# Fitting an antibody Fv to an IrrE N-terminal-like domain

An isoleucine on one of the target's β-strands is touched by both chains of the starting antibody, offering a greasy spot amid many acidic side chains. The target is an IrrE N-terminal-like domain-containing protein from Actinomycetes, possibly just one domain of it.

Target: MLTLKNKGGETVGITLNQLYQIAENAELNIIETPLNDDEMGYYDDSTHTILLDNTLNDRQKKCTLAHELVHAKHHDSNHDKRTEARTIRETANWLIDPLEYATIEQLYEGNGTLMALELDITMQVLDDYQHILASRF

Starting Fv: VH: EVQLQQSGPELVKPGASVKISCKASGYILRSSNINWVKQSPEKSLEWIGEMRPRDGKITYNQNFKAKATLTVDQSSSTAYMQLKSLTSEDSAVYYCARFQIRVIGGKQQVEHVWGTGTTVTVSS VL: DIQMTQSPASLSASVGATVTITCRTSENKHTVVAWYQQRQGKSPQLLVYANDNLVDGVPSRFSGSGSGTQYSLKINSLQSEDVARYYCQHHFISPKTFGGGTQLEIK

In silico complex, binder last:
Amino acid sequence: MLTLKNKGGETVGITLNQLYQIAENAELNIIETPLNDDEMGYYDDSTHTILLDNTLNDRQKKCTLAHELVHAKHHDSNHDKRTEARTIRETANWLIDPLEYATIEQLYEGNGTLMALELDITMQVLDDYQHILASRF
Amino acid sequence: EVQLQQSGPELVKPGASVKISCKASGYILRSSNINWVKQSPEKSLEWIGEMRPRDGKITYNQNFKAKATLTVDQSSSTAYMQLKSLTSEDSAVYYCARFQIRVIGGKQQVEHVWGTGTTVTVSS
Amino acid sequence: DIQMTQSPASLSASVGATVTITCRTSENKHTVVAWYQQRQGKSPQLLVYANDNLVDGVPSRFSGSGSGTQYSLKINSLQSEDVARYYCQHHFISPKTFGGGTQLEIK
Repeated sequence: MLTLKNKGGETVGITLNQLYQIAENAELNIIETPLNDDEMGYYDDSTHTILLDNTLNDRQKKCTLAHELVHAKHHDSNHDKRTEARTIRETANWLIDPLEYATIEQLYEGNGTLMALELDITMQVLDDYQHILASRF
Repeated sequence: EVQLQQSGPELVKPGASVKISCKASGYILRSSNINWVKQSPEKSLEWIGEMRPRDGKITYNQNFKAKATLTVDQSSSTAYMQLKSLTSEDSAVYYCARFQIRVIGGKQQVEHVWGTGTTVTVSS
Repeated sequence: DIQMTQSPASLSASVGATVTITCRTSENKHTVVAWYQQRQGKSPQLLVYANDNLVDGVPSRFSGSGSGTQYSLKINSLQSEDVARYYCQHHFISPKTFGGGTQLEIK
């Protein structure tokens, strides 16, 4: 069973090691190898397997593994735009604790680079989260 | 030790069907995918498809979709492949195999086991 | 569907030589290549998985490498027991296509 809970009591959300533990508990296969071009990861539902680029730094790997785990949670058999958009939203909401975000935004307002570093995520995931917030009304 | 024991050789007539068994020992069948592979007399290897025993999901090579049917019996830890409408082109050695690569405790590990093989000969 | 073009189809070399078998893929996305050895009358056995990972117990004279569309199995210090047929396989996304095979003989 996949669980997507943030850990309370920390200034940093879910860790890369916790994501690997989630994958192990869900009996997911993970293949790590250098990937071609700009491919960072991929989930294949038929084999229950995540492919992950092993040349990524830890922050990139965390965000990528979380993204593929969201695909696995939904048993996605395709990667169309609708599926990817949902996955992007869920990943951002999973990796970013709203209370921690509010604190970090107050500390570093206007400096996305410092915010992403402190939240231990990629700039892309931070941008995705900010887009979600902007679309609420 | 994990082993995949297959049923014995089959001599069959054109148009008939055959059902090949693949019995797993040393692990619970639901824990990994079972693959099926054809090896022609000319020694080429063709991937037929795979079965995910956990939920019965099957992925076929398009070339075998009309030829092969994969099933599993969890209670006996046995996977099956049925080949139908046999022709001389189906004469081959057929293998089952387990293919699994995982990260366990931060370490990448491989479990890769081939069955003993089942020779199918289509005569007439 | 990914195609795997393996070369050479046959290879003859002396004990102690270094030989290389190559496999070219038709695609460069999701490329995860395995290498197998099949001795006469036996089932295939995995030598290398995920491009360059040597299976525990396989002699270190075997190695896998490659990127993009070109992948190789290298055998250093060839031994008489290495006489076998060798296959590459794309082994992540379906279909898990095999190369045509390479028969290795000792001169």

All structures and outcomes here come from computer prediction, with no experiment to confirm them.

HC and LC mark the antibody's heavy and light chains, and unprefixed residues belong to the target. Numbering is sequential along each chain. That isoleucine is Ile31, and each design is compared with the parent sequence, the best one so far.

## The light chain over the strands

Design 1 combines HC Q109I with LC I93R. HC Gln109 has no lasting contact, while LC Ile93 rests against Tyr42 and Asp44. The modelled interface is essentially unchanged, so the parent sequence stays. The arginine lies against Asp44 without forming a salt bridge, and HC Ile109 remains unengaged. Placing a positive charge near an acid does not guarantee a gain.

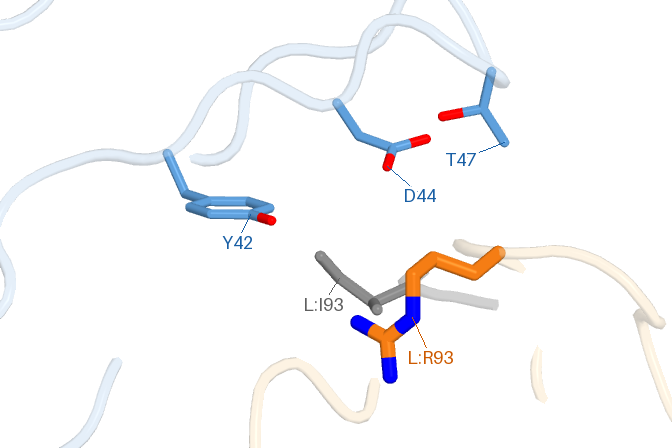
LC I93R beside Tyr42, Asp44 and Thr47, with the old side chain gray, the new one orange and target residues blue. The close-ups each come from a single predicted structure, whose polar contacts are dashed; the text goes by what most predictions agree on, which may be fewer bonds.

In design 2, LC N28S replaces an asparagine that hydrogen-bonds to Asn36 and Asp37, and LC V32Y replaces a valine touching Ile31 and Leu51. The modelled interface deteriorates sharply, and no reliable binding arrangement emerges. Tyrosine may be too large for that space, although serine's shorter reach could also matter.

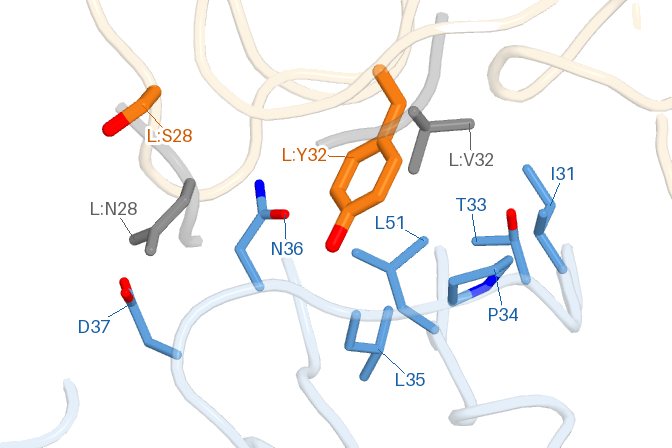
LC V32Y and LC N28S near Ile31, Asn36, Asp37 and Leu51.

Design 3 pairs HC R54K with LC V32G. HC Arg54 touches and hydrogen-bonds to His48, and LC Val32 sits on Ile31 and Leu51. The modelled interface improves, making this the parent sequence. Curiously, the lysine only grazes Asn25, Ala26 and Glu27, the glycine makes no lasting contact, and LC hydrogen bonds to Thr33 and Asn36 disappear. The gains are in CDR-H3, where HC Gln100 bonds to the Leu28 backbone, the HC Ile101 backbone bonds to Asn29, and HC Arg102 forms a salt bridge with Glu24. Smaller side chains may let the Fv settle differently.

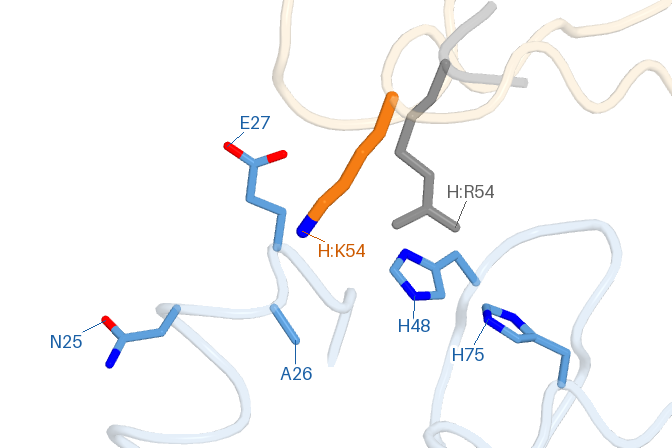
HC R54K among Asn25, Ala26, Glu27 and His48.

Design 4 makes LC K29F and LC F92E. LC Lys29 skims Asn36, Asp37 and Glu39, while LC Phe92 covers Ile31, Thr33 and Leu51. A steep deterioration follows, leaving the modelled interface without a dependable geometry. Burying a carboxylate against hydrophobic side chains is probably costly, and removing a lysine near acids may add to the cost.

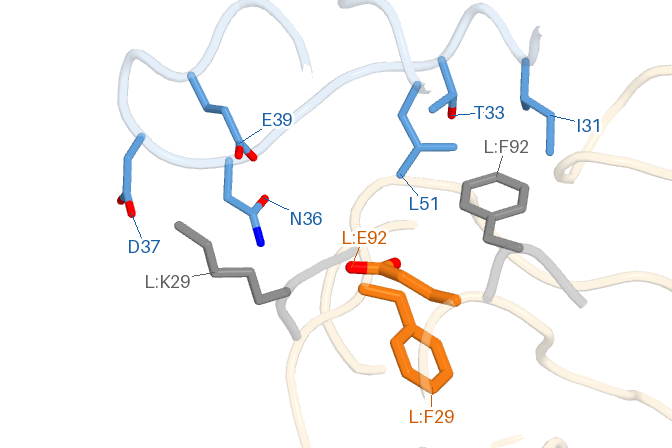
LC F92E and LC K29F overlaid on the earlier pose, near Ile31, Thr33, Asp37, Glu39 and Leu51.

## The heavy chain around Glu24 and His48

Design 5 brings in HC N33H and HC Q100K. HC Asn33 only brushes Ser46 and Thr47, and HC Gln100 hydrogen-bonds to the Leu28 backbone. Here the modelled interface improves, and both substitutions join the parent sequence. The histidine rests against His48 and bonds to the Glu27 backbone, while the lysine forms a salt bridge with Glu24. A ring that fills a gap and a charge that reaches its partner could each explain the gain.

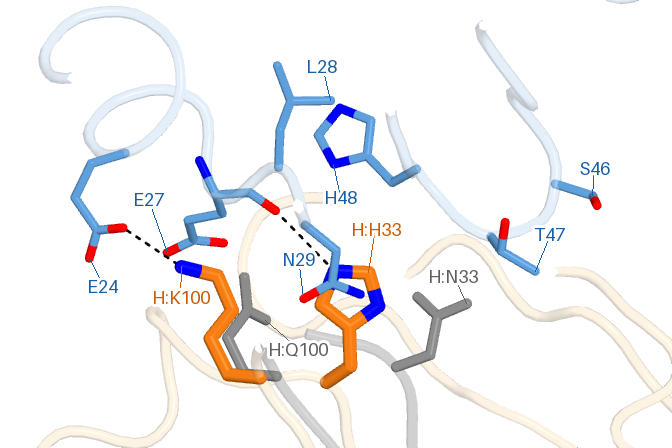
HC Q100K and HC N33H with Glu24, Glu27, Leu28 and His48.

Design 6 tries HC R52Y with LC S94Y. HC Arg52 touches His48 and holds Asp45 through a salt bridge and a bond to its backbone. LC Ser94 lightly meets Ser46 and Thr47. The modelled interface deteriorates badly. HC Tyr52 keeps the His48 contact but releases Asp45, and LC Tyr94 presses against Ser46 and Thr47. Bulky rings may crowd this target loop.

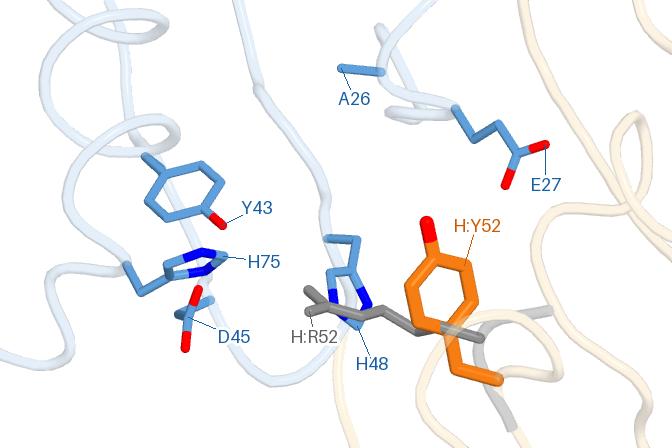
HC R52Y near Glu27, Asp45 and His48.

In design 7, the substitutions are HC H33K and HC I101L. HC His33 engages His48 and the Glu27 backbone. HC Ile101 touches Ile31, and its backbone bonds to Asn29 and the Ile30 backbone. The result is a deterioration of the modelled interface. The lysine turns to Thr47, and the leucine keeps only Ile31, with HC Val103 now pairing with the backbones of Ile30 and Glu32. CDR-H3 seems to slip along the strand, perhaps because β-branched isoleucine holds an extended shape better.

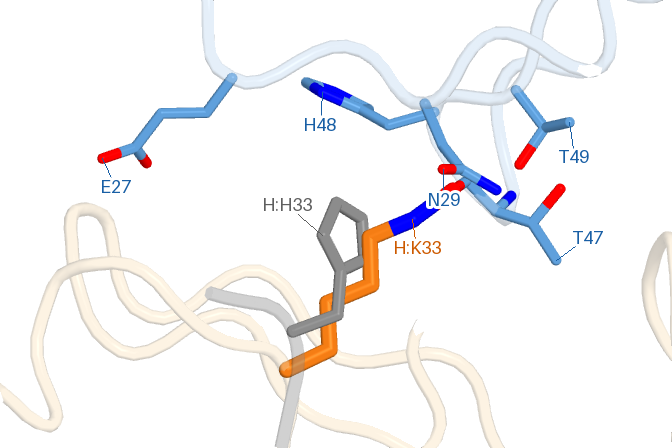
HC H33K near Glu27, Asn29, Thr47 and His48.

Design 8 carries HC S31Y and HC V103N. HC Ser31 grazes Glu27, and HC Val103 lies against Tyr20 and Glu32. The modelled interface holds roughly level, and the parent sequence is retained. The tyrosine leans on Glu27 and the asparagine still meets Tyr20, but CDR-H3 loses hydrogen bonds to the backbones of Ile30 and Glu32. Gains and losses may cancel.

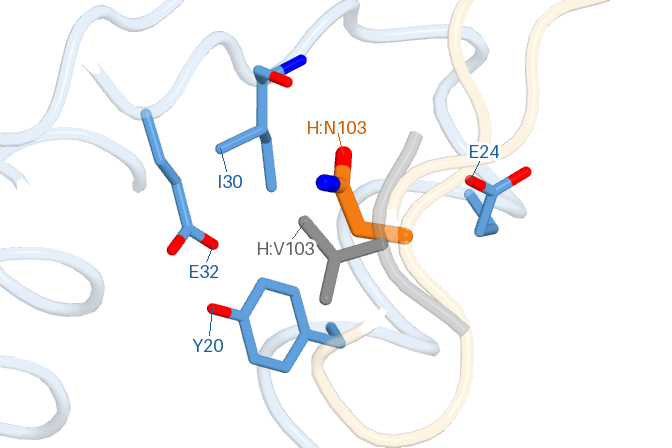
HC V103N beside Tyr20, Glu24, Ile30 and Glu32.

## The Leu51 patch and the Asp45 loop

Design 9 changes neighbours with LC F92P and LC I93H. LC Phe92 spans Ile31, Thr33 and Leu51, and LC Ile93 touches Asp44. The modelled interface deteriorates severely, and the Fv cannot be placed with confidence. Proline removes the aromatic surface and restricts the backbone, a plausible cause, though the histidine may contribute.

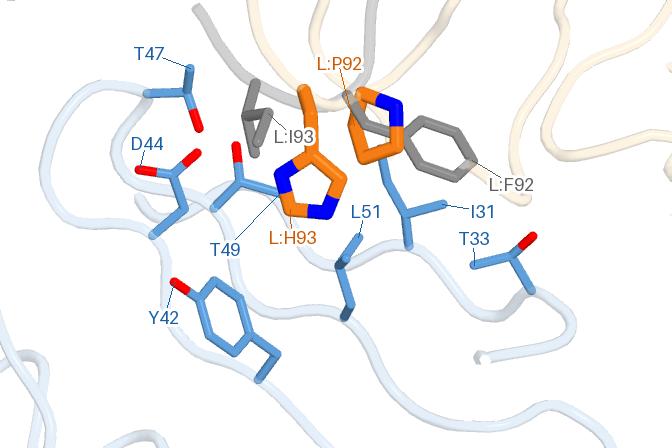
LC F92P and LC I93H near Ile31, Thr33, Asp44 and Leu51.

Design 10 revisits HC R52Y, now with LC H30G. HC Arg52 engages Asp45 and His48, while LC His30 hydrogen-bonds to Glu39 and nestles against Tyr42 and Leu51. Deterioration of the modelled interface is large. The tyrosine touches His48 and bonds to Glu27, but the glycine retains only a faint contact with Leu51. Removing the histidine ring probably leaves a gap, and the tyrosine may also fit poorly.

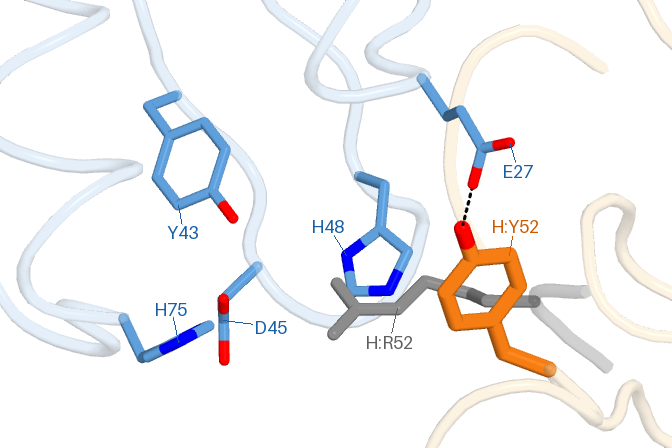
HC R52Y with Glu27, Asp45, His48 and His75.

Design 11 combines HC K57Y, at a lysine salt-bridged to Asp45, with LC H91L, at a histidine without persistent target contact. The modelled interface deteriorates greatly, yielding no trustworthy placement. Tyrosine cannot replace the lysine's charge, and LC His91 may help shape CDR-L3.

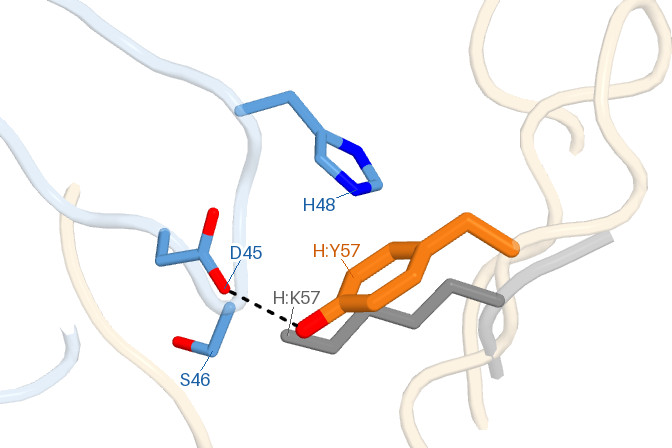
HC K57Y near Asp45, Ser46 and His48.

In design 12, HC K100L replaces the lysine paired with Glu24, and LC F92S replaces the ring over Ile31, Thr33 and Leu51. Again the modelled interface deteriorates heavily. The leucine merely skims Leu28 and Asn29, and the serine reaches only Leu51. Losing a charge pair and hydrophobic cover together probably accounts for this, in unknown proportions.

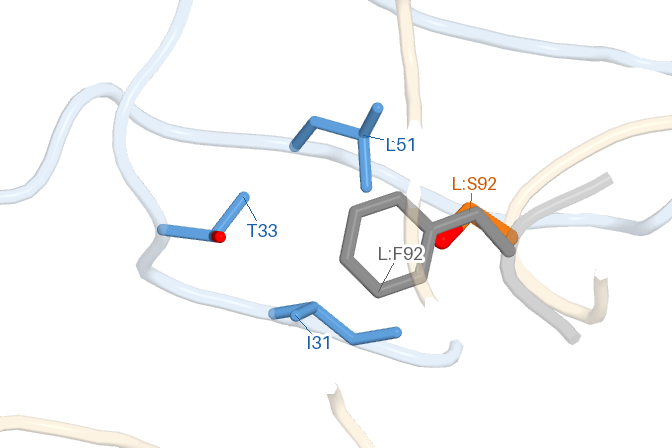
LC F92S facing Ile31, Thr33 and Leu51.

Design 13 makes LC H30T and LC A50I. LC His30 contacts Glu39, Tyr42 and Leu51, whereas LC Ala50 just brushes Ile31. The modelled interface deteriorates drastically, with no convincing docked arrangement. Threonine likely lacks the histidine's reach and flat surface, and isoleucine may crowd Ile31.

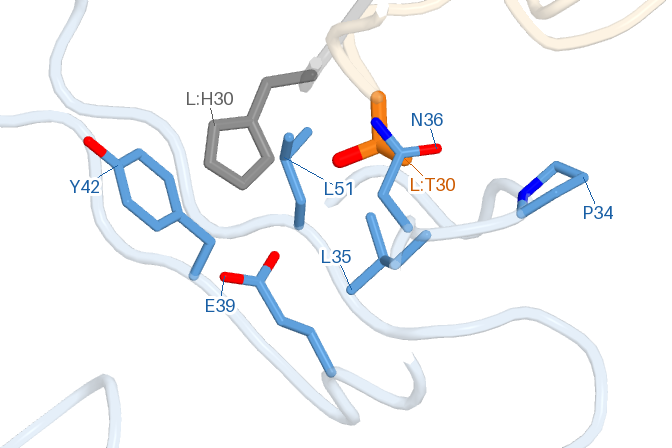
LC H30T near Asn36, Glu39, Tyr42 and Leu51.

## Asp44, Thr47 and the strand edge

Design 14 pairs HC R30T with LC I93P. HC Arg30 grazes Glu27, and LC Ile93 rests on Asp44. The modelled interface deteriorates. The threonine still skims Glu27, and the proline makes only glancing contact with Asp44, Ser46 and Thr47. LC Phe92 trades Thr33 for Thr47, and LC Ser94 gains hydrogen bonds to Ser46, suggesting that CDR-L3 shifts into a less favorable position.

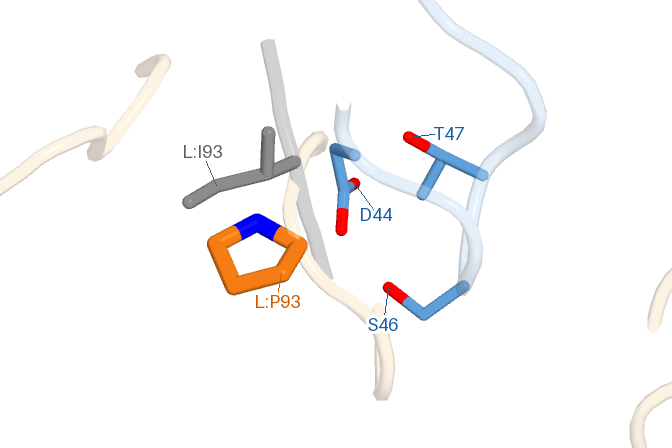
LC I93P beside Asp44, Ser46 and Thr47.

Design 15 introduces HC I101M and LC I93Y. HC Ile101 touches Ile31 and bonds through its backbone to Asn29 and Ile30, while LC Ile93 meets Asp44. This pair also makes the modelled interface deteriorate. Yet methionine keeps those interactions, and tyrosine adds Thr47 to Asp44, so the contacts do not explain the decline. Methionine's greater flexibility is one possibility.

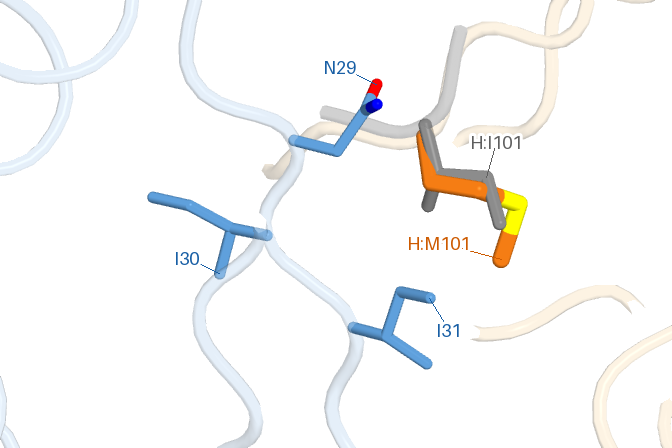
HC I101M along Asn29, Ile30 and Ile31.

In design 16, HC R52I replaces the arginine engaging Asp45 and His48, and LC S94A replaces the serine brushing Ser46 and Thr47. The modelled interface improves, and this becomes the parent sequence. The isoleucine fits against Thr47 and His48, while the alanine lightly touches Asp44, Ser46 and Thr47. Compact nonpolar side chains may suit this loop. The arginine's salt bridge is dispensable here, which suggests that its loss alone does not explain the HC R52Y designs.

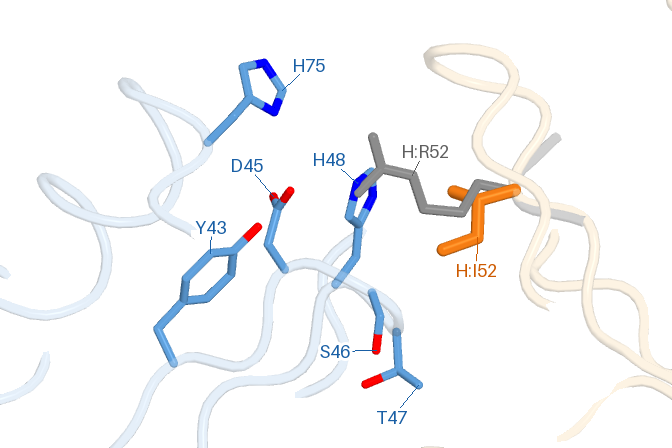
HC R52I near Asp45, Ser46, Thr47 and His48.

Design 17 tests HC V103I with LC H91L. HC Val103 touches Tyr20, and LC His91 has no regular target contact. The modelled interface deteriorates, so neither is kept. The isoleucine adds contacts with Ile30 and Glu32, and the leucine remains unengaged, leaving no obvious explanation. Both designs containing LC H91L decline, consistent with a structural role for the histidine, though neither isolates it.

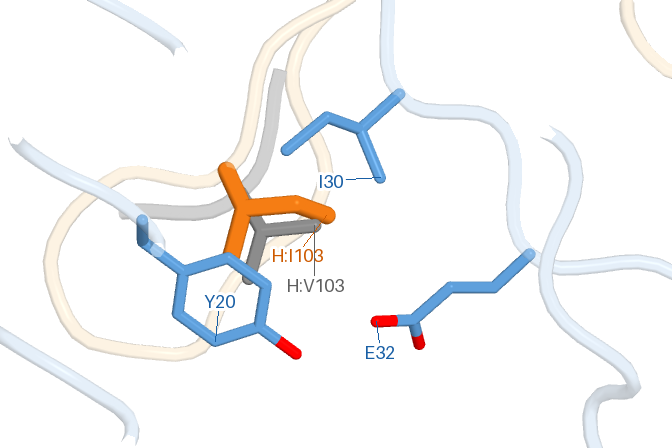
HC V103I against Tyr20, Ile30 and Glu32.

## The whole interface

Design 16 is the best overall, carrying HC N33H, R52I, R54K and Q100K with LC V32G and S94A. Its modelled interface improves greatly on the start, and the prediction is moderately confident.

Final Fv: VH: EVQLQQSGPELVKPGASVKISCKASGYILRSSHINWVKQSPEKSLEWIGEMIPKDGKITYNQNFKAKATLTVDQSSSTAYMQLKSLTSEDSAVYYCARFKIRVIGGKQQVEHVWGTGTTVTVSS VL: DIQMTQSPASLSASVGATVTITCRTSENKHTGVAWYQQRQGKSPQLLVYANDNLVDGVPSRFSGSGSGTQYSLKINSLQSEDVARYYCQHHFIAPKTFGGGTQLEIK

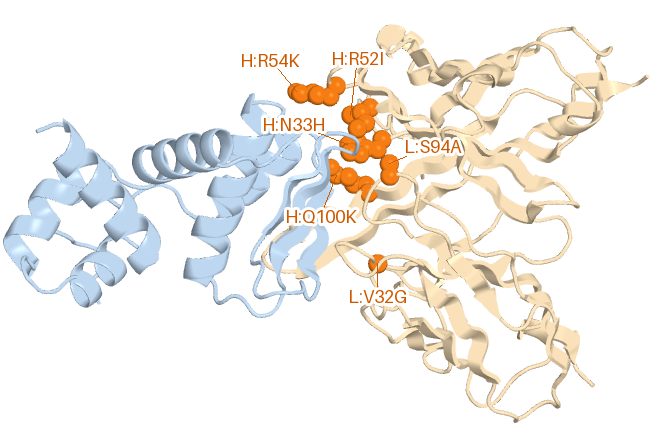
The final complex, with the target pale blue, the Fv pale orange and side chains that differ from the start shown as orange spheres.

Because the substitutions come in pairs, individual preferences remain inferences. Over the strands, the predictions favor phenylalanine at LC 92 to cover Ile31, Thr33 and Leu51, and histidine at LC 30 to meet Glu39, Tyr42 and Leu51. They also favor isoleucine at HC 101, whose backbone pairs with Ile30 while its side chain touches Ile31.

Positive charges appear useful where they reach an acid, with HC Lys100 and HC Arg102 at Glu24, and HC Lys57 at Asp45. Around Thr47 and His48, the predictions favor histidine at HC 33 and a compact hydrophobic side chain at HC 52. Small residues appear to suit LC 32 and LC 94.

The predictions argue against tyrosine at HC 52, LC 32 or LC 94, proline at LC 92 or LC 93, and removing the rings at LC 30, LC 91 or LC 92. On this target, they favor a close fit and well-placed charges over simply adding contacts.